# Tuning a minibinder against a DinB-like protein

The starting design was a 92-residue minibinder set against a DinB-like domain-containing protein from the Terrabacteria group. All structures and outcomes here are computed predictions, and none was checked by experiment.

Target sequence: MNNRKYWQVRKDWFEWCGALSEKELMAKRTGGLGCIISTLYHIVAVEYSWICGGIQEKAVHIPSFEEVSSLRQVRAFSDRCHAEVAPFVYEWNEQLEDRVMIDITDDGEREAHTYGEVMRHVIAHEIHPIGQLSVWAREVGKKPITANLIGRGLFPQPDQHS

Starting design: NKSLMSISELRLELSEISELYLSGEISKEEARKLFEEAYSKAFDSHDDDKSKIEVGRIFVFSAVRVELYDLAVPVSKYFRENYGIEFFPPPR

Computed backbone of the complex, before any changes:
């Protein structure tokens, strides 16, 4: 699954944030999720909820953004969630594609999603807020992190002895 | 005064109620009542947060498996509000 390539992009954005003050990270900005650090929090929380909560039917603890609002706290939250998400992604196989999870909305409506659709939703859902981060990076006079997956090294070279 | 119910006993009891409901041996209303009674007994049988959360998890997803969604929603909301626990992905 391409989730691992987006984990690299996300890691680079966390590193990029290290050059900004807390004021810059928390500054309210037009569009998206309101500020740089809450956008990274949201990306992490959405992945964790869908993969661990939705697909795996785990009881997941999602702290409010107010509880984890510093860069250090959001990075710690990200590391915790990744430790639970990563094993599922590494063990992913195509027999899982057509399995179904049921999501019940706040108003009690049933929605059915295949696991394959959920995995792609999580990837696609991350792309949009990363695009917003790129806009805000330019607004603060910084070079944005590329979202390009080509060249990030998740495609192994063919085995030479085979 | 209520009998104690372990987490394993809850899981077994909800599975048995589900089989009776899906086979048509009990009505939807009877299944709801039995589901709610088992949940209440198991919830009250445990004082620690970890056990109560697991009771909630088993109940919610057992109810979903037999399409008793109206049972799952109030319990899901209770655990979100009181424990910060999400059983379903956040809306948008």
């Amino acid at each position: 699954m391409n989730n691992r390539k987006y984990w690299q992009v996300r890691k680079d954005w966390f590193e990029w944030c290290g050059a900004l003050s807390e004021k810059e990270l928390m500054a309210k900005r037009t569009g998206g999720l309101g500020c740089i650090i809450s956008t990274l929090y949201h990306i992490v929380a959405v992945e964790y909820s869908w993969i661990c909560g939705g697909i795996q039917e785990k009881a997941v603890h999602i702290p409010s953004f107010e509880e984890v609002s510093s860069l250090r706290q959001v990075r710690a939250f990200s590391d915790r969630c990744h430790a639970e998400v990563a094993p599922f992604v590494y063990e992913w196989n195509e027999q899982l594609e057509d399995r179904v999870m049921i999501d019940i909305t706040d108003d009690g409506e049933r929605e059915a999603h295949t696991y394959g659709e959920v995995m792609r939703h999580v990837i696609a859902h991350e792309i949009h807020p990363i695009g917003q981060l790129s806009v805000w990076a330019r607004e603060v006079g910084k070079k944005p992190i590329t979202a390009n997956l080509i060249g990030r090294g998740l495609f192994p070279q063919p085995d030479q002895h085979s | 005064n209520k009998s104690l119910m372990s987490i394993s006993e809850l899981r077994l009891e909800l599975s048995e109620i589900s089989e009776l409901y899906l086979s048509g041996e009990i009505s939807k209303e009877e299944a709801r009542k039995l589901f709610e009674e088992a949940y209440s007994k198991a919830f009250d049988s445990h004082d620690d947060d970890k056990s109560k959360i697991e009771v909630g998890r088993i109940f919610v997803f057992s109810a979903v498996r037999v399409e008793l969604y109206d049972l799952a929603v109030p319990v899901s909301k209770y655990f979100r509000e009181n424990y910060g626990i999400e059983f379903f992905p956040p809306p948008r």

From the binder's third helix, R57, F61 and R65 gathered around target loop residue E57, while V64 rested on target I102. In the fourth helix, Y69 met target I104 and R110, and R80 formed a salt bridge with target D106. The binder's C-terminal loop ran along target A59 to I62, then reached a patch including target W50, D103 and I104.

Each variant made one substitution in the template, meaning the best design so far.

## 1. R57K

Binder R57 hydrogen-bonded to the backbone of target E57 and lay against target K58. Following R57K, the binder was predicted to bind more weakly. Lysine only grazed target E57 and A59, suggesting that positive charge could not make up for the lost hydrogen bond.

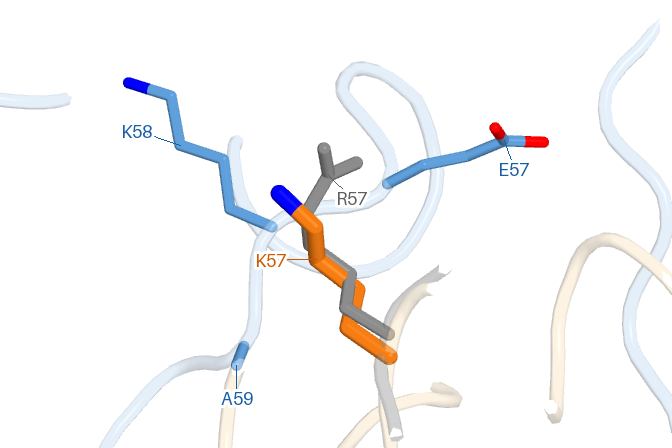
R57K beside target E57, K58 and A59, with the old side chain gray, the new one orange and target residues blue. Dashes in these pictures mark polar contacts in a single prediction; the discussion ignores those that don't recur across predictions.

## 2. V64Y

Binder V64 sat against I102 in a target strand. When V64Y was introduced, the modelled complex was far weaker. No reliable binding arrangement emerged, so the contacts offered no explanation, although tyrosine may have been too bulky for the space.

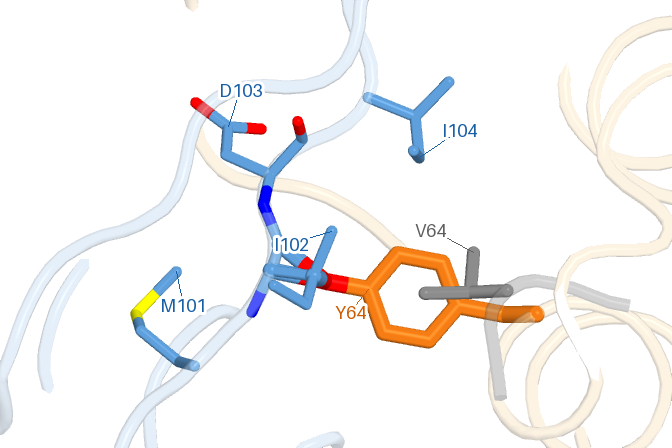
V64Y with target M101, I102, D103 and I104.

## 3. R57N

This substitution put a short, neutral amide where binder R57 met target E57 and K58. In the R57N variant, predicted recognition of the target was intact. Asparagine kept the hydrogen bond to the target E57 backbone and touched target A59, so that bond probably mattered more than charge. The template retained arginine.

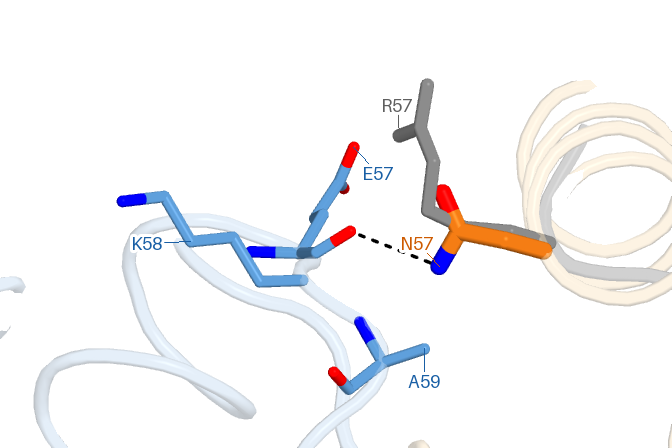
R57N with target E57, K58 and A59.

## 4. F61I

The ring of binder F61 lay against target E57. What F61I did to predicted binding was reduce it sharply. The variant could not be placed on the target with confidence, but branched isoleucine was plausibly a poor replacement for a flat ring.

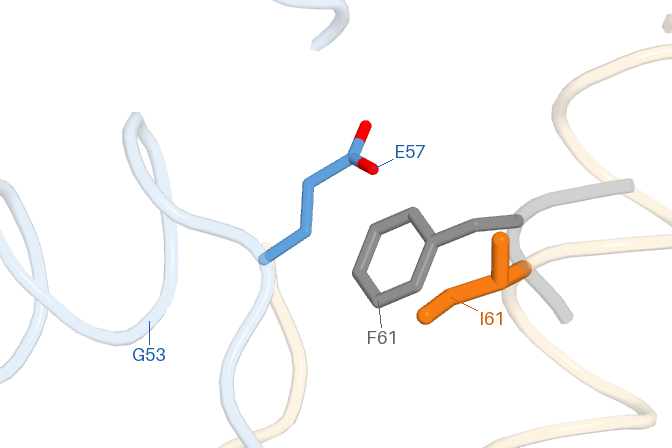
F61I near target G53 and E57.

## 5. I85M

Binder I85, in the terminal loop, contacted target A59 and H61. Against the template, I85M likely tied on predicted binding. Methionine added target V60 to those contacts, while binder K77 and G84 gained hydrogen bonds to target D106 and H61, respectively. The extra contacts brought no clear benefit, and isoleucine stayed.

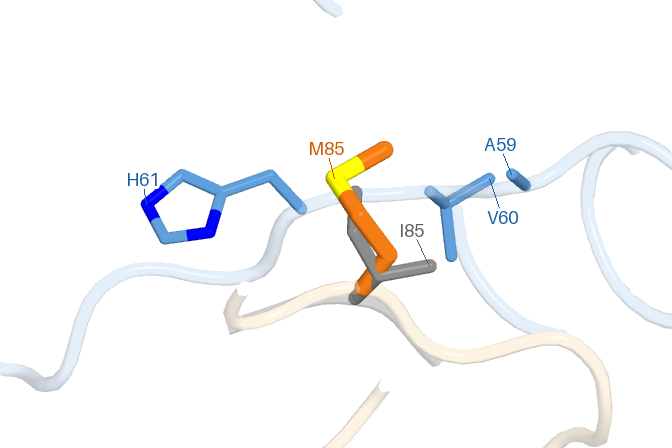
I85M alongside target A59, V60 and H61.

## 6. P90I

Binder P90 only brushed S49 on a target helix. With P90I made, the prediction was for improved binding. Isoleucine nestled against target A45, V46 and S49, and its backbone hydrogen-bonded to that serine. Removing proline probably freed the backbone while supplying a side chain with more reach. This variant became the template.

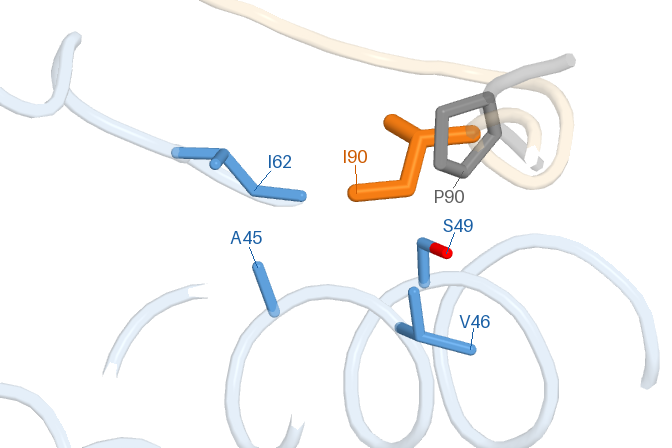
P90I among target A45, V46, S49 and I62.

## 7. F61N

A small amide replaced the binder ring that rested on target E57. Following F61N, the binder was expected to bind more weakly than the new template. Asparagine hydrogen-bonded to the target E57 backbone, and binder R57 gained contact with target A59. Neither apparently compensated for the ring's broad packing surface.

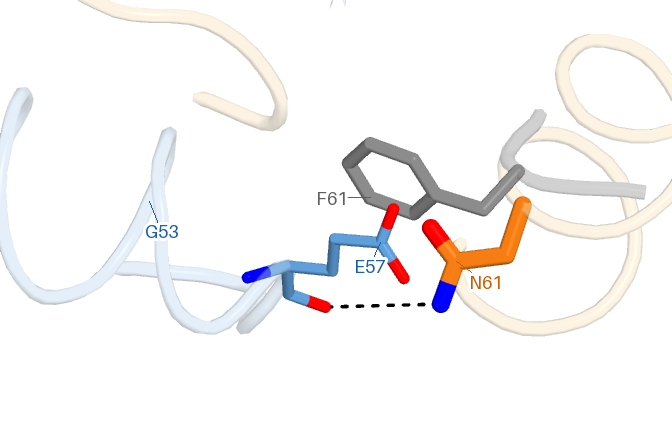
F61N near target G53 and E57.

## 8. I85Y

Tyrosine took the place of binder I85, which touched target A59 and H61. When I85Y was introduced, the computed complex was about as tight as before. Like methionine, tyrosine covered target A59, V60 and H61, suggesting that this site accepted several largely nonpolar shapes. The template was unchanged.

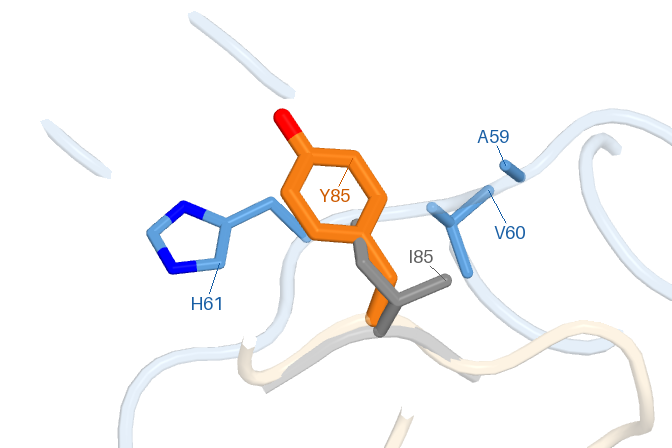
I85Y alongside target A59, V60 and H61.

## 9. I90R

Binder I90 lay on target A45, V46 and S49. In the I90R variant, predicted recognition of the target was preserved.

Arginine formed salt bridges with target D103 and D106 and a hydrogen bond to the target I104 backbone. Binder P91 took over the contact with target A45 and the bond to target S49. It also reached target I62, with which binder G84 lost a backbone hydrogen bond and binder E86 lost its packing. Gains and losses seemingly cancelled, and the template kept I90.

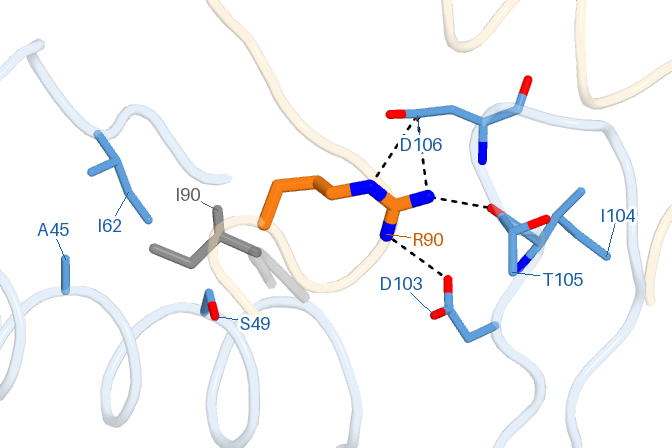
I90R with target residues including A45, S49, D103 and D106.

## 10. F88V

Binder F88 pressed against target strand residues D103 and I104. The effect of F88V on predicted binding was a large reduction. Valine scarcely reached either residue and was probably too short to fill the space left by the ring.

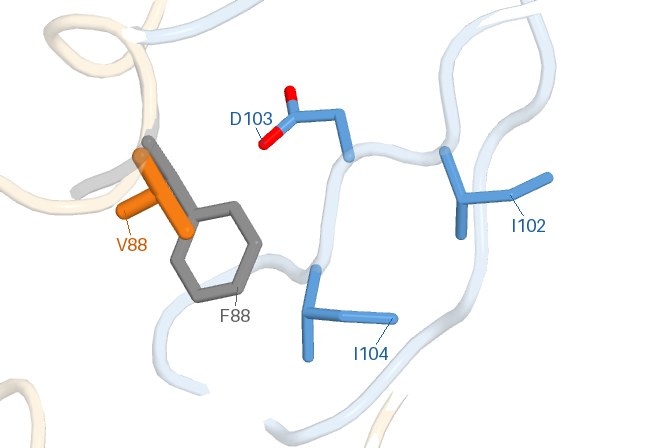
F88V beside target I102, D103 and I104.

## 11. F61H

Histidine replaced binder F61 at its contact with target E57. Against the template, F61H was a likely tie in modelled binding. The new ring also rested on target E57. Alongside the isoleucine and asparagine results, this pointed to a preference for a flat aromatic side chain. Phenylalanine remained in the template.

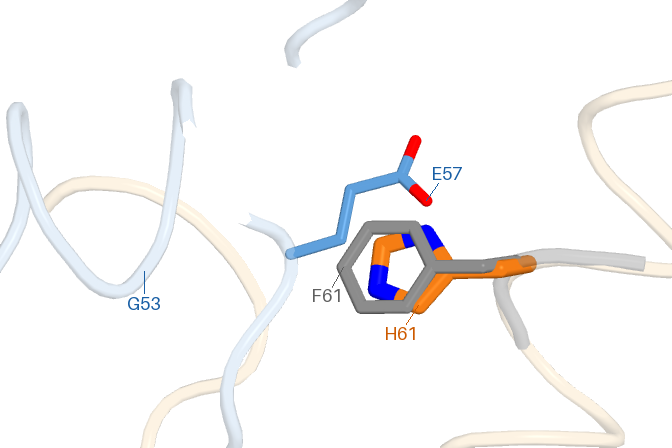
F61H near target G53 and E57.

## 12. F88Y

This substitution added a hydroxyl to binder F88, the ring lying on target D103 and I104. If F88Y were made, the prediction indicated, binding would be severely compromised. Tyrosine kept the contact with target I104 but lost D103. Its hydroxyl may have shifted the ring or been costly to bury.

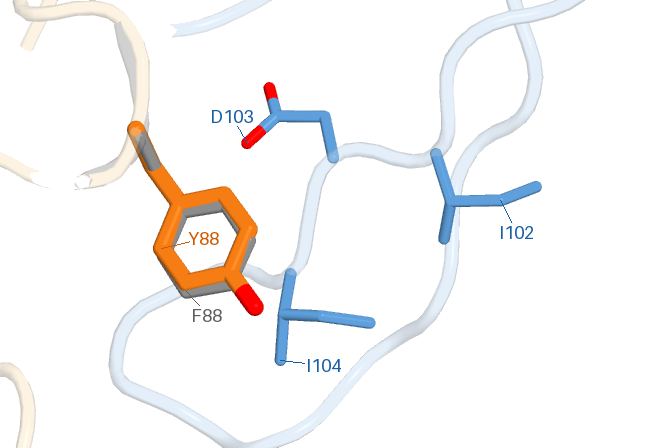
F88Y beside target I102, D103 and I104.

## 13. R57K

Lysine was tried again, now in the template carrying P90I, where binder R57 still engaged the target E57 backbone and K58. Following R57K, predicted binding was weaker. Lysine once more made only glancing contact with target E57 and A59, supporting the inference that the hydrogen bond mattered.

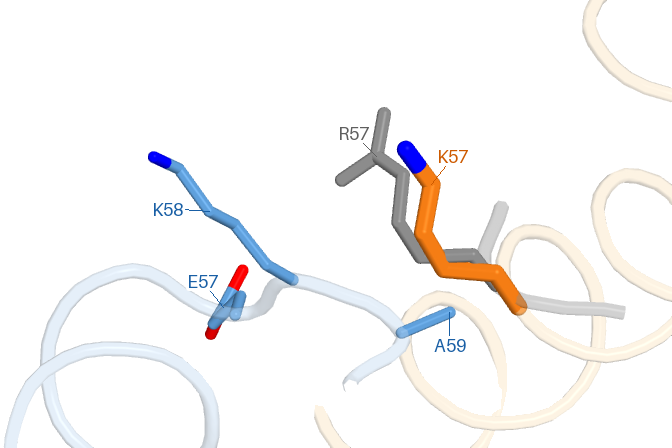
R57K with target E57, K58 and A59.

## 14. F88T

Small, polar threonine replaced binder F88 over target D103 and I104. When F88T was introduced, the modelled complex was much weaker. Like the similarly shaped valine, threonine hardly touched either residue, so lost packing was the likely cause.

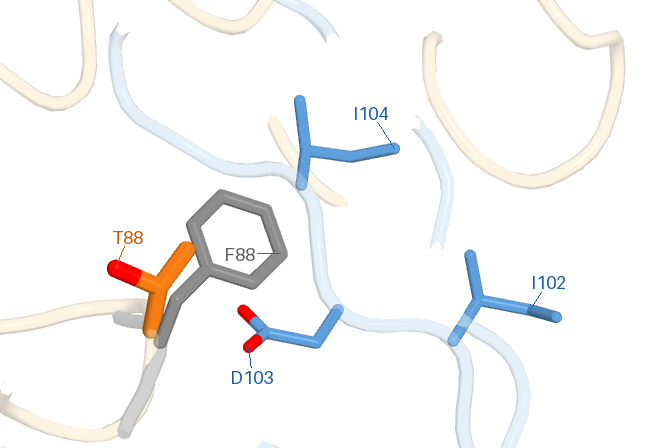
F88T beside target I102, D103 and I104.

## 15. E86Y

Binder E86 shared a backbone-to-backbone hydrogen bond with target V60 and leaned on target I62. In the E86Y variant, predicted recognition of the target was better. Tyrosine kept both interactions, and its ring probably suited the nonpolar isoleucine better than a charged glutamate had.

Shifts elsewhere may also have contributed. Binder V64 reached target I104, binder I90 reached target W50, and binder P89 left target W50, G54 and M101 for D106. E86Y joined P90I in the template.

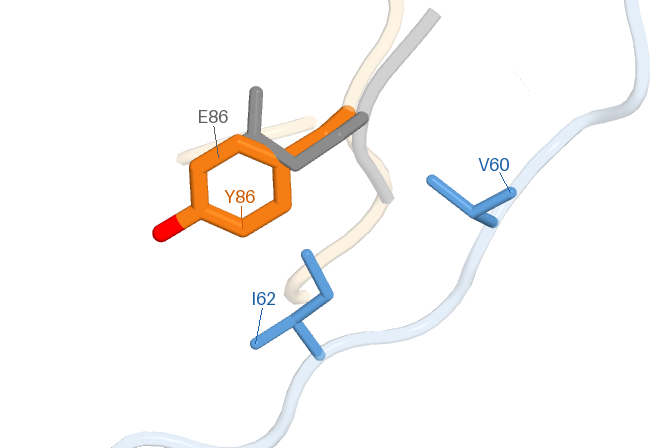
E86Y with target V60 and I62.

## 16. P91V

Binder P91 rested on target S49. What P91V did to predicted binding was essentially nothing. Valine merely skimmed target W50, D103 and H121. Binder P89 moved from target D106 to S49, W50 and M101, while binder V64 and I90 lost their contacts with target I104 and W50, respectively. The loop seemed able to settle in comparably good arrangements, and proline was retained.

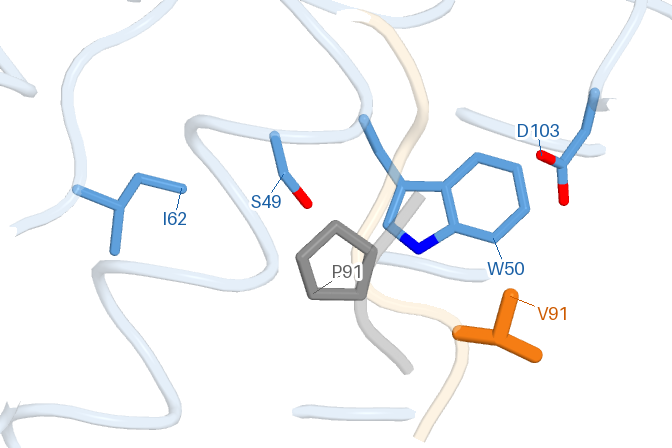
P91V among target S49, W50, I62 and D103.

## 17. Y69Q

Binder Y69 touched target I104 and R110 and hydrogen-bonded to the latter. Against the template, Y69Q likely tied on computed binding. Glutamine reproduced those interactions, and the backbone of binder V64 gained a hydrogen bond to target R110. The ring appeared dispensable, though the substitution was not carried forward.

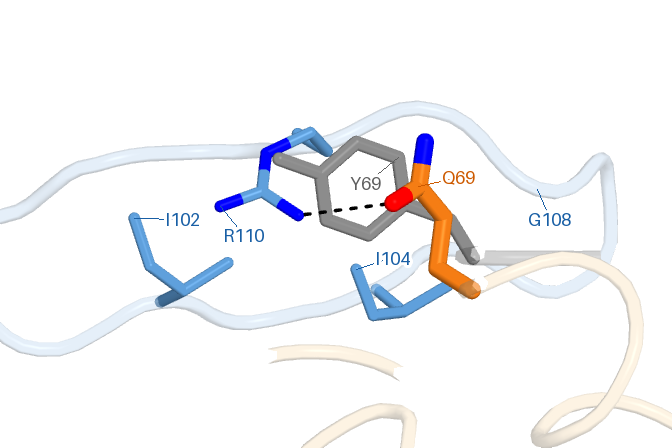
Y69Q with target I102, I104, G108 and R110.

## What this target wants from a binder

The best design carried P90I and E86Y. It had a confidently modelled interface and was predicted to bind far better than the starting design.

Final design: NKSLMSISELRLELSEISELYLSGEISKEEARKLFEEAYSKAFDSHDDDKSKIEVGRIFVFSAVRVELYDLAVPVSKYFRENYGIYFFPIPR

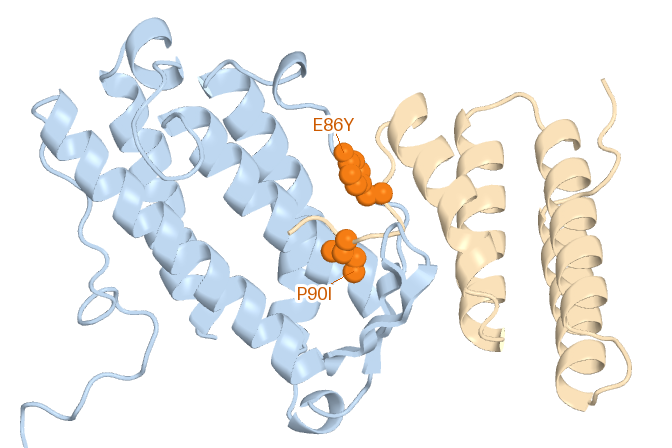
The final complex, with the target pale blue, the binder pale orange and the E86Y and P90I side chains as orange spheres.

In this complex, binder I90 had moved to lie against target S49, W50, G54, M101 and D103, with a backbone hydrogen bond to D103. Binder R92 rested on target W50 and formed salt bridges with target D103 and E111.

In the binder's terminal loop, the predictions favored phenylalanine at 88, tyrosine over glutamate at 86, and isoleucine or arginine over proline at 90. On its third helix, they favored arginine or asparagine at 57 to bond with the target backbone, a flat ring at 61, and compact valine at 64. Binder positions 69, 85 and 91 tolerated the substitutions tried, without gain.

The choices to avoid, according to the predictions, were lysine at 57, isoleucine or asparagine at 61, tyrosine at 64, and valine, threonine or even tyrosine at 88.